Scientist: The target is a bacterial thioesterase domain-containing protein, with this sequence: MIDRARFVRFYGFRVIKVGDGSCTLELPHRKALERPGGIINGPSLMAAADCAMWLAIKGRFGLDYDALTSDLNTAFLSPAKAEHVYCTARILKAGRRRIYGTAECHNRSGRLFTHHTMTYVRVT

The starting minibinder is: EFEEMTKKELRKLLKKAYKKFKKNGKKLDLEIKRALFIVIAILWTQGEIDVDIEDYPKNPKDIEKLIKAILKKLEKQ

Co-folded model of the target and the binder:
Amino acid sequence: MIDRARFVRFYGFRVIKVGDGSCTLELPHRKALERPGGIINGPSLMAAADCAMWLAIKGRFGLDYDALTSDLNTAFLSPAKAEHVYCTARILKAGRRRIYGTAECHNRSGRLFTHHTMTYVRVT
Amino acid sequence: EFEEMTKKELRKLLKKAYKKFKKNGKKLDLEIKRALFIVIAILWTQGEIDVDIEDYPKNPKDIEKLIKAILKKLEKQ
């Protein structure tokens, strides 16, 4: 079992909205998340996407629904510099045991930083 | 552009789910499971409560106590 509460606390993710099969969270900007050039590191954006989708899944199916990440693919489209990042995840298809969705990291005005595709598999 | 959920919206969501929870013999149906998770996720990550998104009670008795505590906190808003 992955302790996602620890990763939420480590990154300081703030959940902004949970819809029906969707979630937007904020990754607050911190200097510690930068790589050379002042760019927010890719792994932090991937973590935001993974967490946002996990939250969207639980928000749709309830607190005792449990699923693990099977695949996460990332396209790095534009660098994020010196600003808060928002990640919006959406479930696109939920079968009996598999959930497929997408997530996008963006700024508040909608400038796109990353696009992700993800598959999750129900544990129970 | 995205919309932020307000504490007023969270209170309304949880109140509605709690009313149904009591009416249905305090069964943990999907509506209360979703409402509780959404409220905990938002409030915990924003520093408003100490109960985290994975370490909250799962049985109906303790869930009812938690719901009441959260609703009391949200009514101060």

All structures and binding changes here are computed by a model, not measured.

How does the binder fare with Glu3→Asn + Lys33→Glu + Glu54→Trp?

Colleague: Predicted affinity is about the same, so the starting sequence remains the working design. In a binder loop, Trp54 removes a negative charge near target Asp3 and reaches target Val8, but gives up hydrogen bonds to the backbone of target Arg4 and Ala5. In the second helix, Glu33 loses the lysine's salt bridge to target Asp64, while Asn3 settles against target Lys17. Gains and losses may cancel.

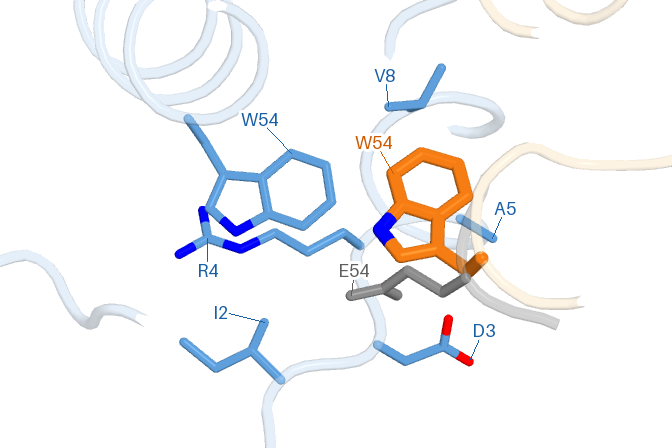
Glu54→Trp, with the old side chain gray, the new one orange and target residues, including Asp3, Arg4, Ala5, Val8 and Trp54, blue. In every panel, a dashed line is a polar contact in that particular model; the description keeps to bonds found in a majority of the models.

Scientist: What about Ile38→Thr?

Colleague: It is favored by the calculation and enters the working design. Both side chains rest against target Val18 from the second helix. With the smaller threonine, binder Phe37 also reaches Val18 and binder Ala41 meets target Val15, so the helix may sit more snugly against this target strand.

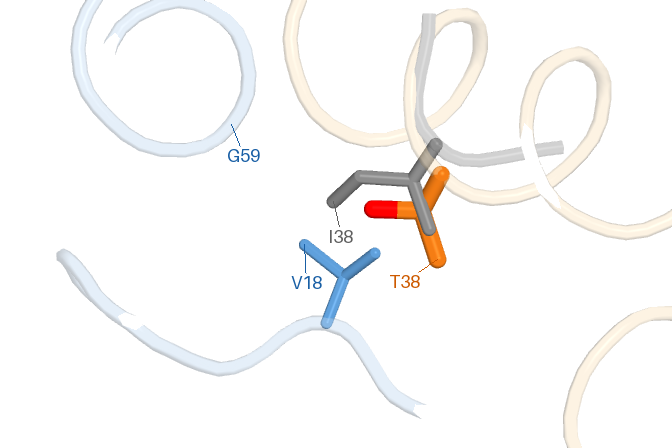
Ile38→Thr beside target Val18 and Gly59.

Scientist: And Glu4→Pro?

Colleague: Predicted affinity decreases sharply, so Glu4 stays. This N-terminal loop position still touches target Ile16, but binder Phe2 loses that residue, and the helix's new contacts with target Val18 and Val15 disappear. Proline restricts the backbone and may force the loop into a shape that disturbs the wider fit.

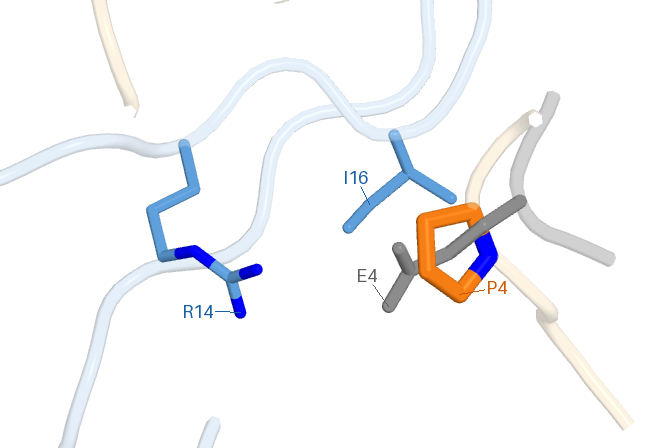
Glu4→Pro with target Arg14 and Ile16.

Scientist: What does Leu36→Phe do?

Colleague: It is predicted to be harmful and is dropped. Leucine on the second helix only grazes target Leu63, and phenylalanine finds no lasting partner. Farther away, binder Met5 loses its backbone hydrogen bond with target Ile16, and binder Leu30 leaves target Phe61. The bulky ring may shift the binder, at a cost that a new salt bridge from binder Lys58 to target Asp64 does not repay.

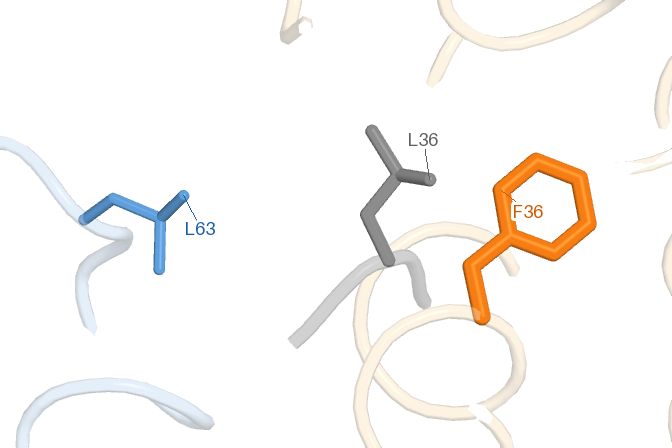
Leu36→Phe near target Leu63.

Scientist: How about Phe2→Val?

Colleague: That is expected to enhance affinity, and the working design takes it. Phenylalanine spreads over target Ile16, Thr24, Tyr86, His106 and Arg108. Valine keeps only Tyr86 and Arg108, but adds a hydrogen bond between its backbone and that of Arg108. A compact, beta-branched residue may let the main chains meet, which seems worth more here than broad coverage.

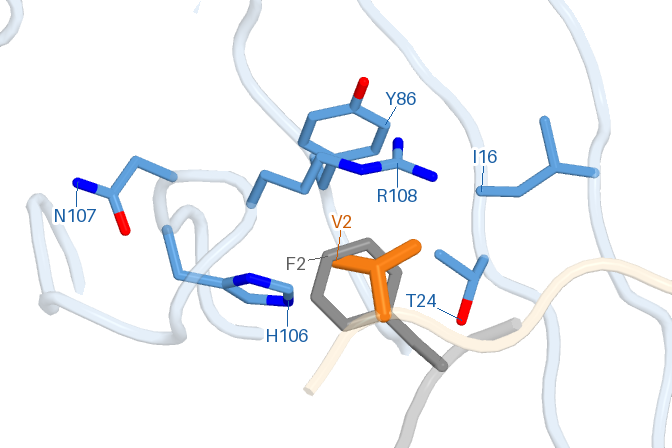
Phe2→Val among target Ile16, Thr24, Tyr86, His106 and Arg108.

Scientist: And Val2→Asn at the same position?

Colleague: It is disfavored by the calculation, so valine stays. Asparagine holds on to neither target Tyr86 nor Arg108, and the backbone hydrogen bond goes too, as does the salt bridge from binder Glu3 to target Lys17. Though similar in size to valine, the polar amide probably prefers water to this patch.

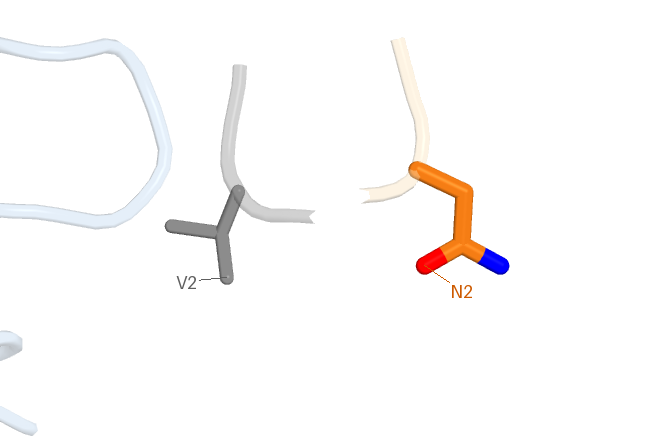
Val2→Asn, with the old binder laid onto the new pose and no target residue near enough to draw.

Scientist: What happens with Met5→Tyr?

Colleague: It is expected to reduce affinity greatly and is not kept. In the N-terminal loop, methionine lies along target Lys17 and Val18 while its backbone pairs with that of target Ile16. Tyrosine merely brushes Ile16 and Lys17, and the pairing is lost. The rigid ring probably cannot lie where the flexible chain does, lifting the loop off the strand.

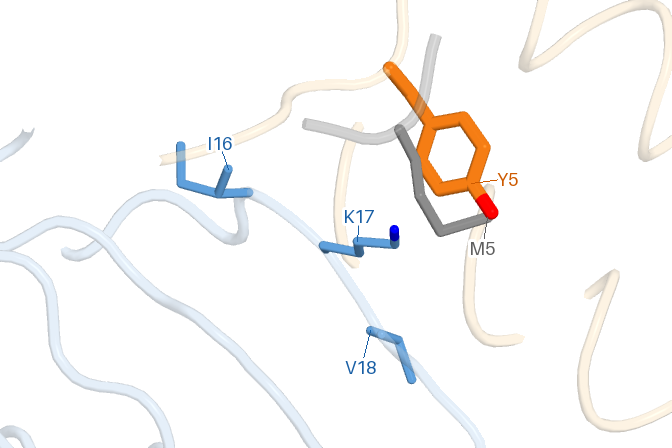
Met5→Tyr alongside target Ile16, Lys17 and Val18.

Scientist: How does Trp44→Tyr compare?

Colleague: It is predicted to be harmless but no real gain, so Trp44 remains. From the second helix, tryptophan covers target Ala5, Val8 and Arg9, whereas tyrosine only skims Arg9. Binder Asp52 gains a salt bridge with that arginine, which may offset the lost packing.

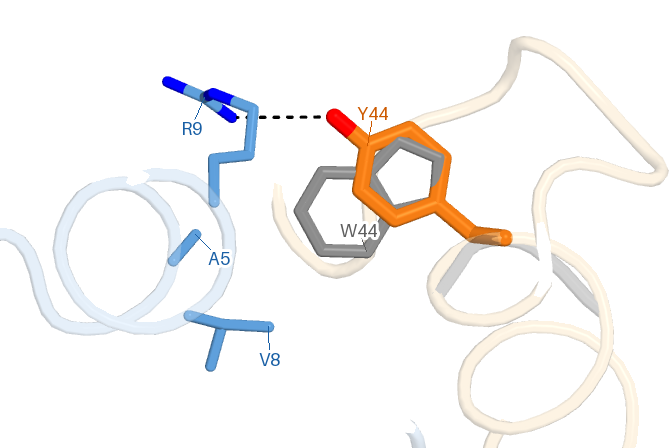
Trp44→Tyr facing target Ala5, Val8 and Arg9.

Scientist: What of the mutant Val2→Asn + Leu36→Phe + Phe37→Leu?

Colleague: The calculation strongly disfavors it, and the working design is unchanged. Asn2 hydrogen-bonds to the backbone of target Arg108 but loses valine's packing, and Phe36 leaves target Leu63. Next along the helix, Leu37 keeps target Val18, Lys58 and Leu63 but loses Leu55 and Gly59. The first two edits are each unfavorable alone, so the blame cannot be pinned on Leu37.

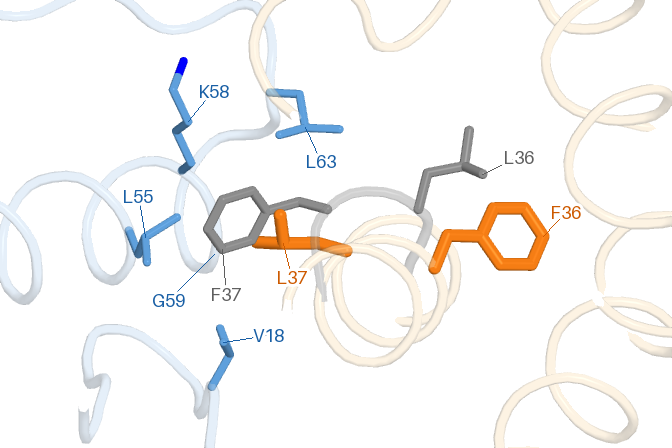
Phe37→Leu and Leu36→Phe with target Val18, Leu55, Lys58, Gly59 and Leu63.

Scientist: And Glu4→Gln?

Colleague: Predicted affinity hardly moves, and Glu4 is retained. Either side chain leans on target Ile16, so the negative charge seems dispensable. That supports the idea that proline's trouble here lies in its backbone.

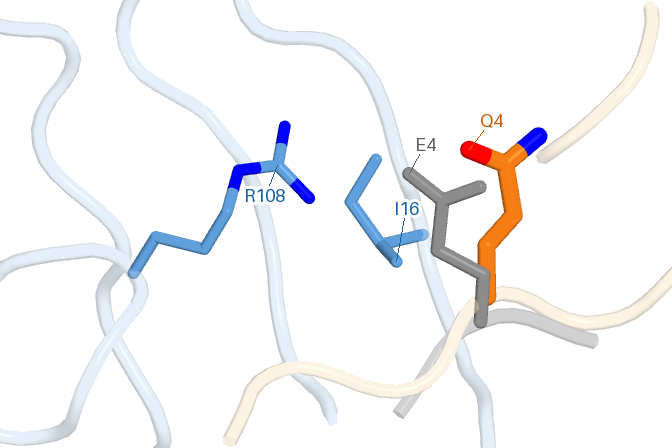
Glu4→Gln near target Ile16 and Arg108.

Scientist: What comes of Ile53→Lys?

Colleague: Predicted affinity decreases, so isoleucine stays. From the loop after the second helix, it rests on target Trp54, while lysine makes no stable contact. A branched hydrocarbon probably suits that aromatic surface better than a flexible, charged chain. Binder Arg34 also loses its hydrogen bond to the backbone of target Gly59.

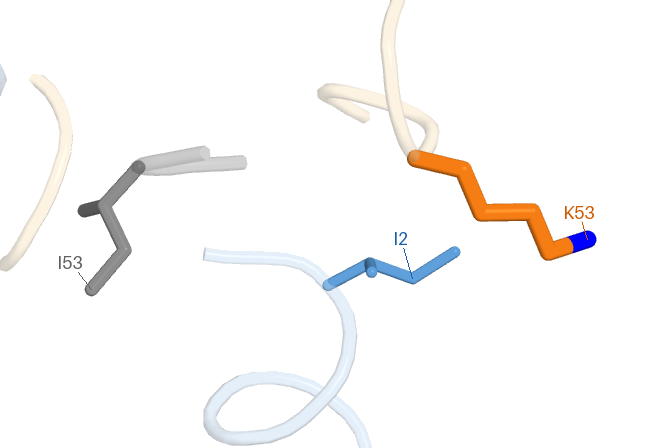
Ile53→Lys near target Ile2, with the old binder laid onto the new pose.

Scientist: How about Glu1→Asp + Leu30→Ile + Ala41→Gly?

Colleague: This mutant is predicted to be very harmful and is set aside. At the N terminus, the shorter Asp1 has only a fleeting contact with target Ser109, where glutamate sits firmly. In the second helix, Ile30 still meets target Phe61, but Gly41 largely loses target Val15. Glycine removes a methyl group and tends to destabilize helices, making it a plausible cause, though no edit is isolated.

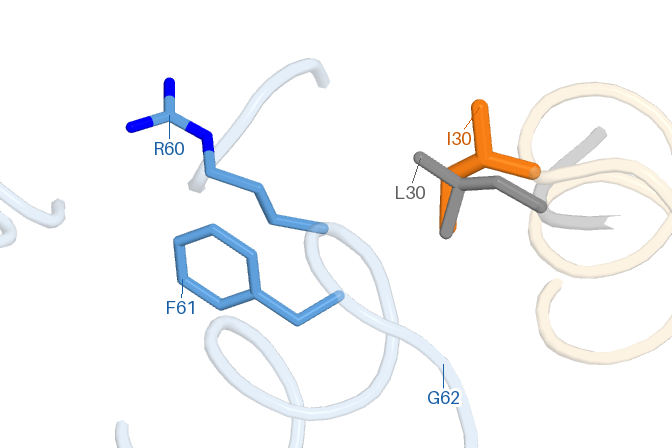
Leu30→Ile beside target Arg60, Phe61 and Gly62.

Scientist: And Leu28→Met + Phe37→Val + Thr45→Ser?

Colleague: Predicted affinity increases, and all three join the working design. Loop position 28 has no lasting target contact either way. Ser45 preserves threonine's contacts from the helix to target Arg14 and Val15, including the hydrogen bond to the Val15 backbone. Val37 gives up target Val18, Leu55 and Gly59, keeps Lys58 and Leu63, and adds Gly62. Binder Lys33 now pairs its backbone with that of target Leu63. A smaller residue 37 may let the helix approach this target loop, but the credit belongs to the set.

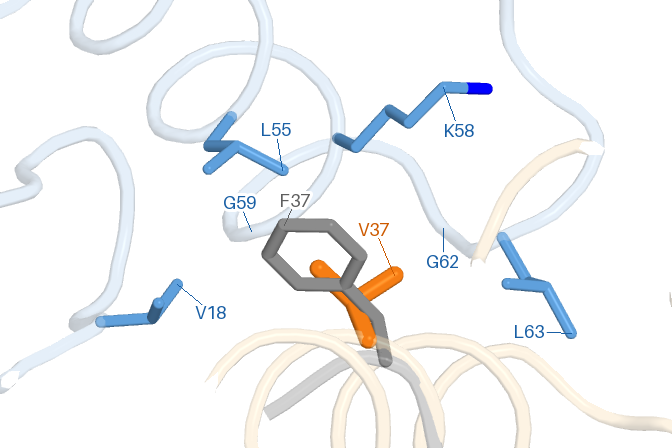
Phe37→Val among target Val18, Leu55, Lys58, Gly59, Gly62 and Leu63.

Scientist: What does Val2→Asn + Arg34→Lys + Ile42→Val give?

Colleague: It is expected to reduce affinity and is not adopted. Asn2 hydrogen-bonds to the backbone of target Arg108 but lacks valine's packing there and on target Tyr86. In the helix, Lys34 keeps arginine's salt bridge to target Asp20 but not its bond to the target Gly59 backbone, and the shorter Val42 holds target Val15 while losing Ile16. Asn2, unfavorable alone, could account for the decline.

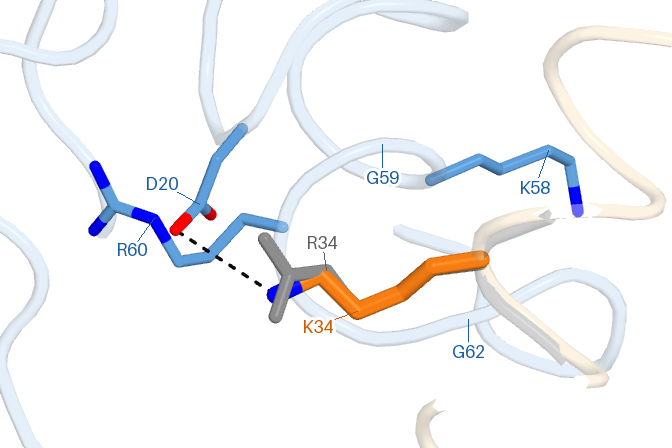
Arg34→Lys with target Asp20, Gly59 and Arg60.

Scientist: And Arg34→Lys by itself?

Colleague: The calculation treats it as about neutral, so Arg34 stays. Lysine again pairs with target Asp20 and lies against target Gly59 and Arg60, without the backbone hydrogen bond. A long, positive side chain appears sufficient, which points to the other edits in the previous mutant.

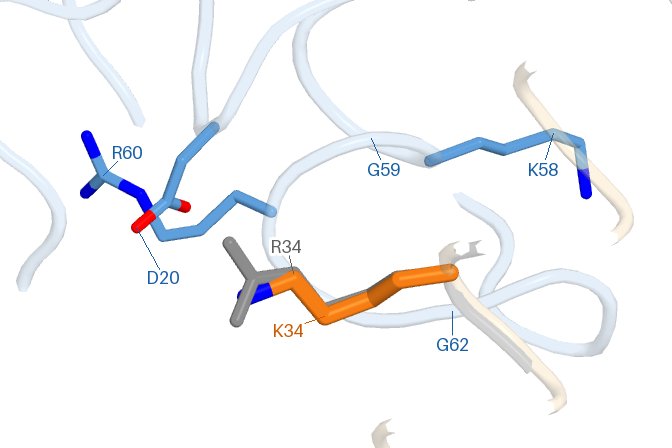
Arg34→Lys near target Asp20, Lys58, Gly59, Arg60 and Gly62.

Scientist: What about Val2→Asn + Ile42→Val + Trp44→Tyr?

Colleague: Predicted affinity decreases steeply, so none is kept. Asn2 touches target Tyr86 and bonds to the target Arg108 backbone, but without valine's main-chain pairing. Val42 loses target Ile16, and Tyr44 loses target Val8. New polar contacts from binder Ile49 and Asp50 to target Arg9 do not rescue it. Tyr44 alone is tolerated in an earlier design, so these losses may compound.

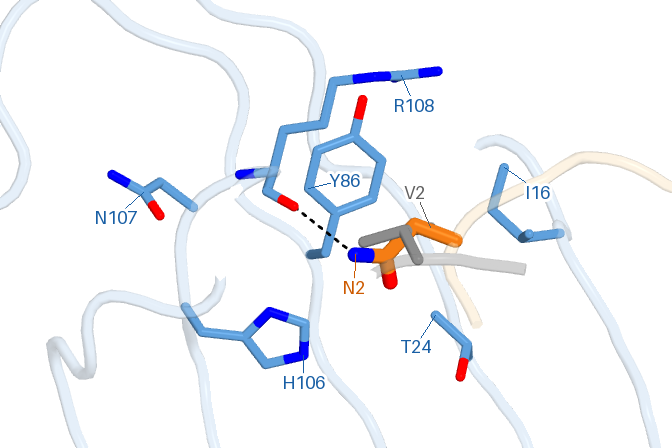
Val2→Asn among target Ile16, Thr24, Tyr86, His106 and Arg108.

Scientist: How does Met5→Leu + Trp44→Gln + Tyr56→Phe fare?

Colleague: It is heavily disfavored by the calculation and is discarded. Leu5 loses the backbone pairing with target Ile16 and the contact with target Lys17. Gln44 only grazes target Val8 and Arg9, which tryptophan covers, while loop residue Phe56 keeps tyrosine's contact with target Leu63. The loss at position 5 resembles that with tyrosine there, though the edits' shares cannot be separated.

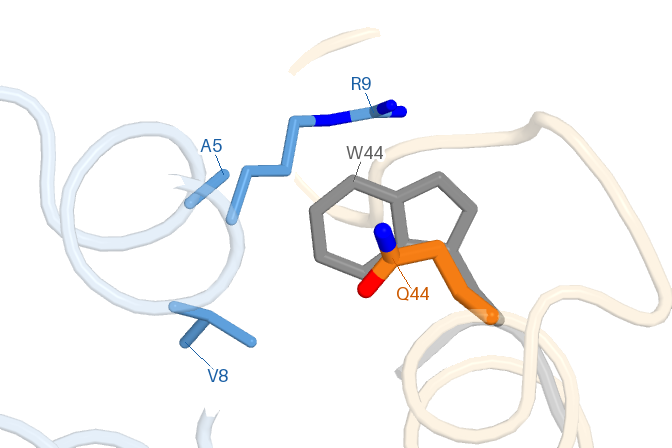
Trp44→Gln facing target Ala5, Val8 and Arg9.

Scientist: Which design comes out best overall?

Colleague: The one carrying Phe2→Val + Leu28→Met + Phe37→Val + Ile38→Thr + Thr45→Ser. The calculation favors it by a wide margin over the start, and its interface is predicted with confidence.

Its sequence is: EVEEMTKKELRKLLKKAYKKFKKNGKKMDLEIKRALVTVIAILWSQGEIDVDIEDYPKNPKDIEKLIKAILKKLEKQ

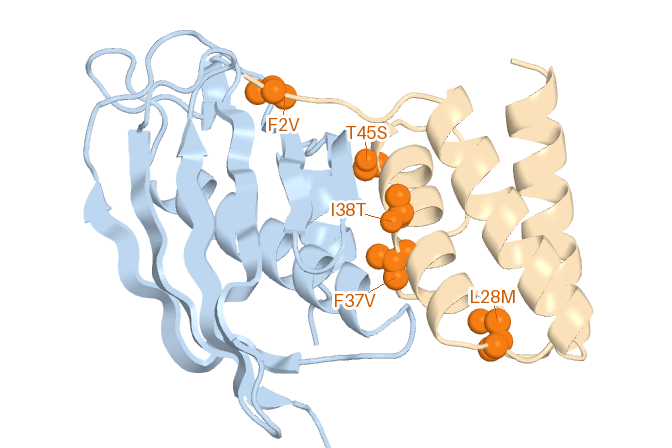
The final complex, with the target pale blue, the binder pale orange and side chains that differ from the start as orange spheres.

Scientist: So what does this target want from a binder?

Colleague: The predictions favor an N-terminal loop that pairs with the target's backbone: compact, nonpolar Val2 at target Arg108, and flexible Met5 at target Ile16. Binder position 4 accepts glutamate or glutamine.

Along the second helix, they favor modest side chains, with Thr38 on target Val18 and, on evidence from combined edits only, Val37 by target Leu63 and Ala41 and Ser45 by target Val15. Binder Lys33 meets target Asp64, and either arginine or lysine at 34 meets target Asp20. Hydrophobic contacts complete the modelled interface: binder Leu30 on target Phe61, Ile42 on target Val15 and Ile16, Trp44 over target Ala5 and Val8, and Ile53 on target Trp54.

They disfavor asparagine at binder position 2, proline at 4, tyrosine at 5, phenylalanine at 36 and lysine at 53. Leucine at 5, glycine at 41, valine at 42 and glutamine at 44 are suspect, though seen only in combinations. Overall, the predictions reward a close fit with backbone hydrogen bonds more than side-chain bulk.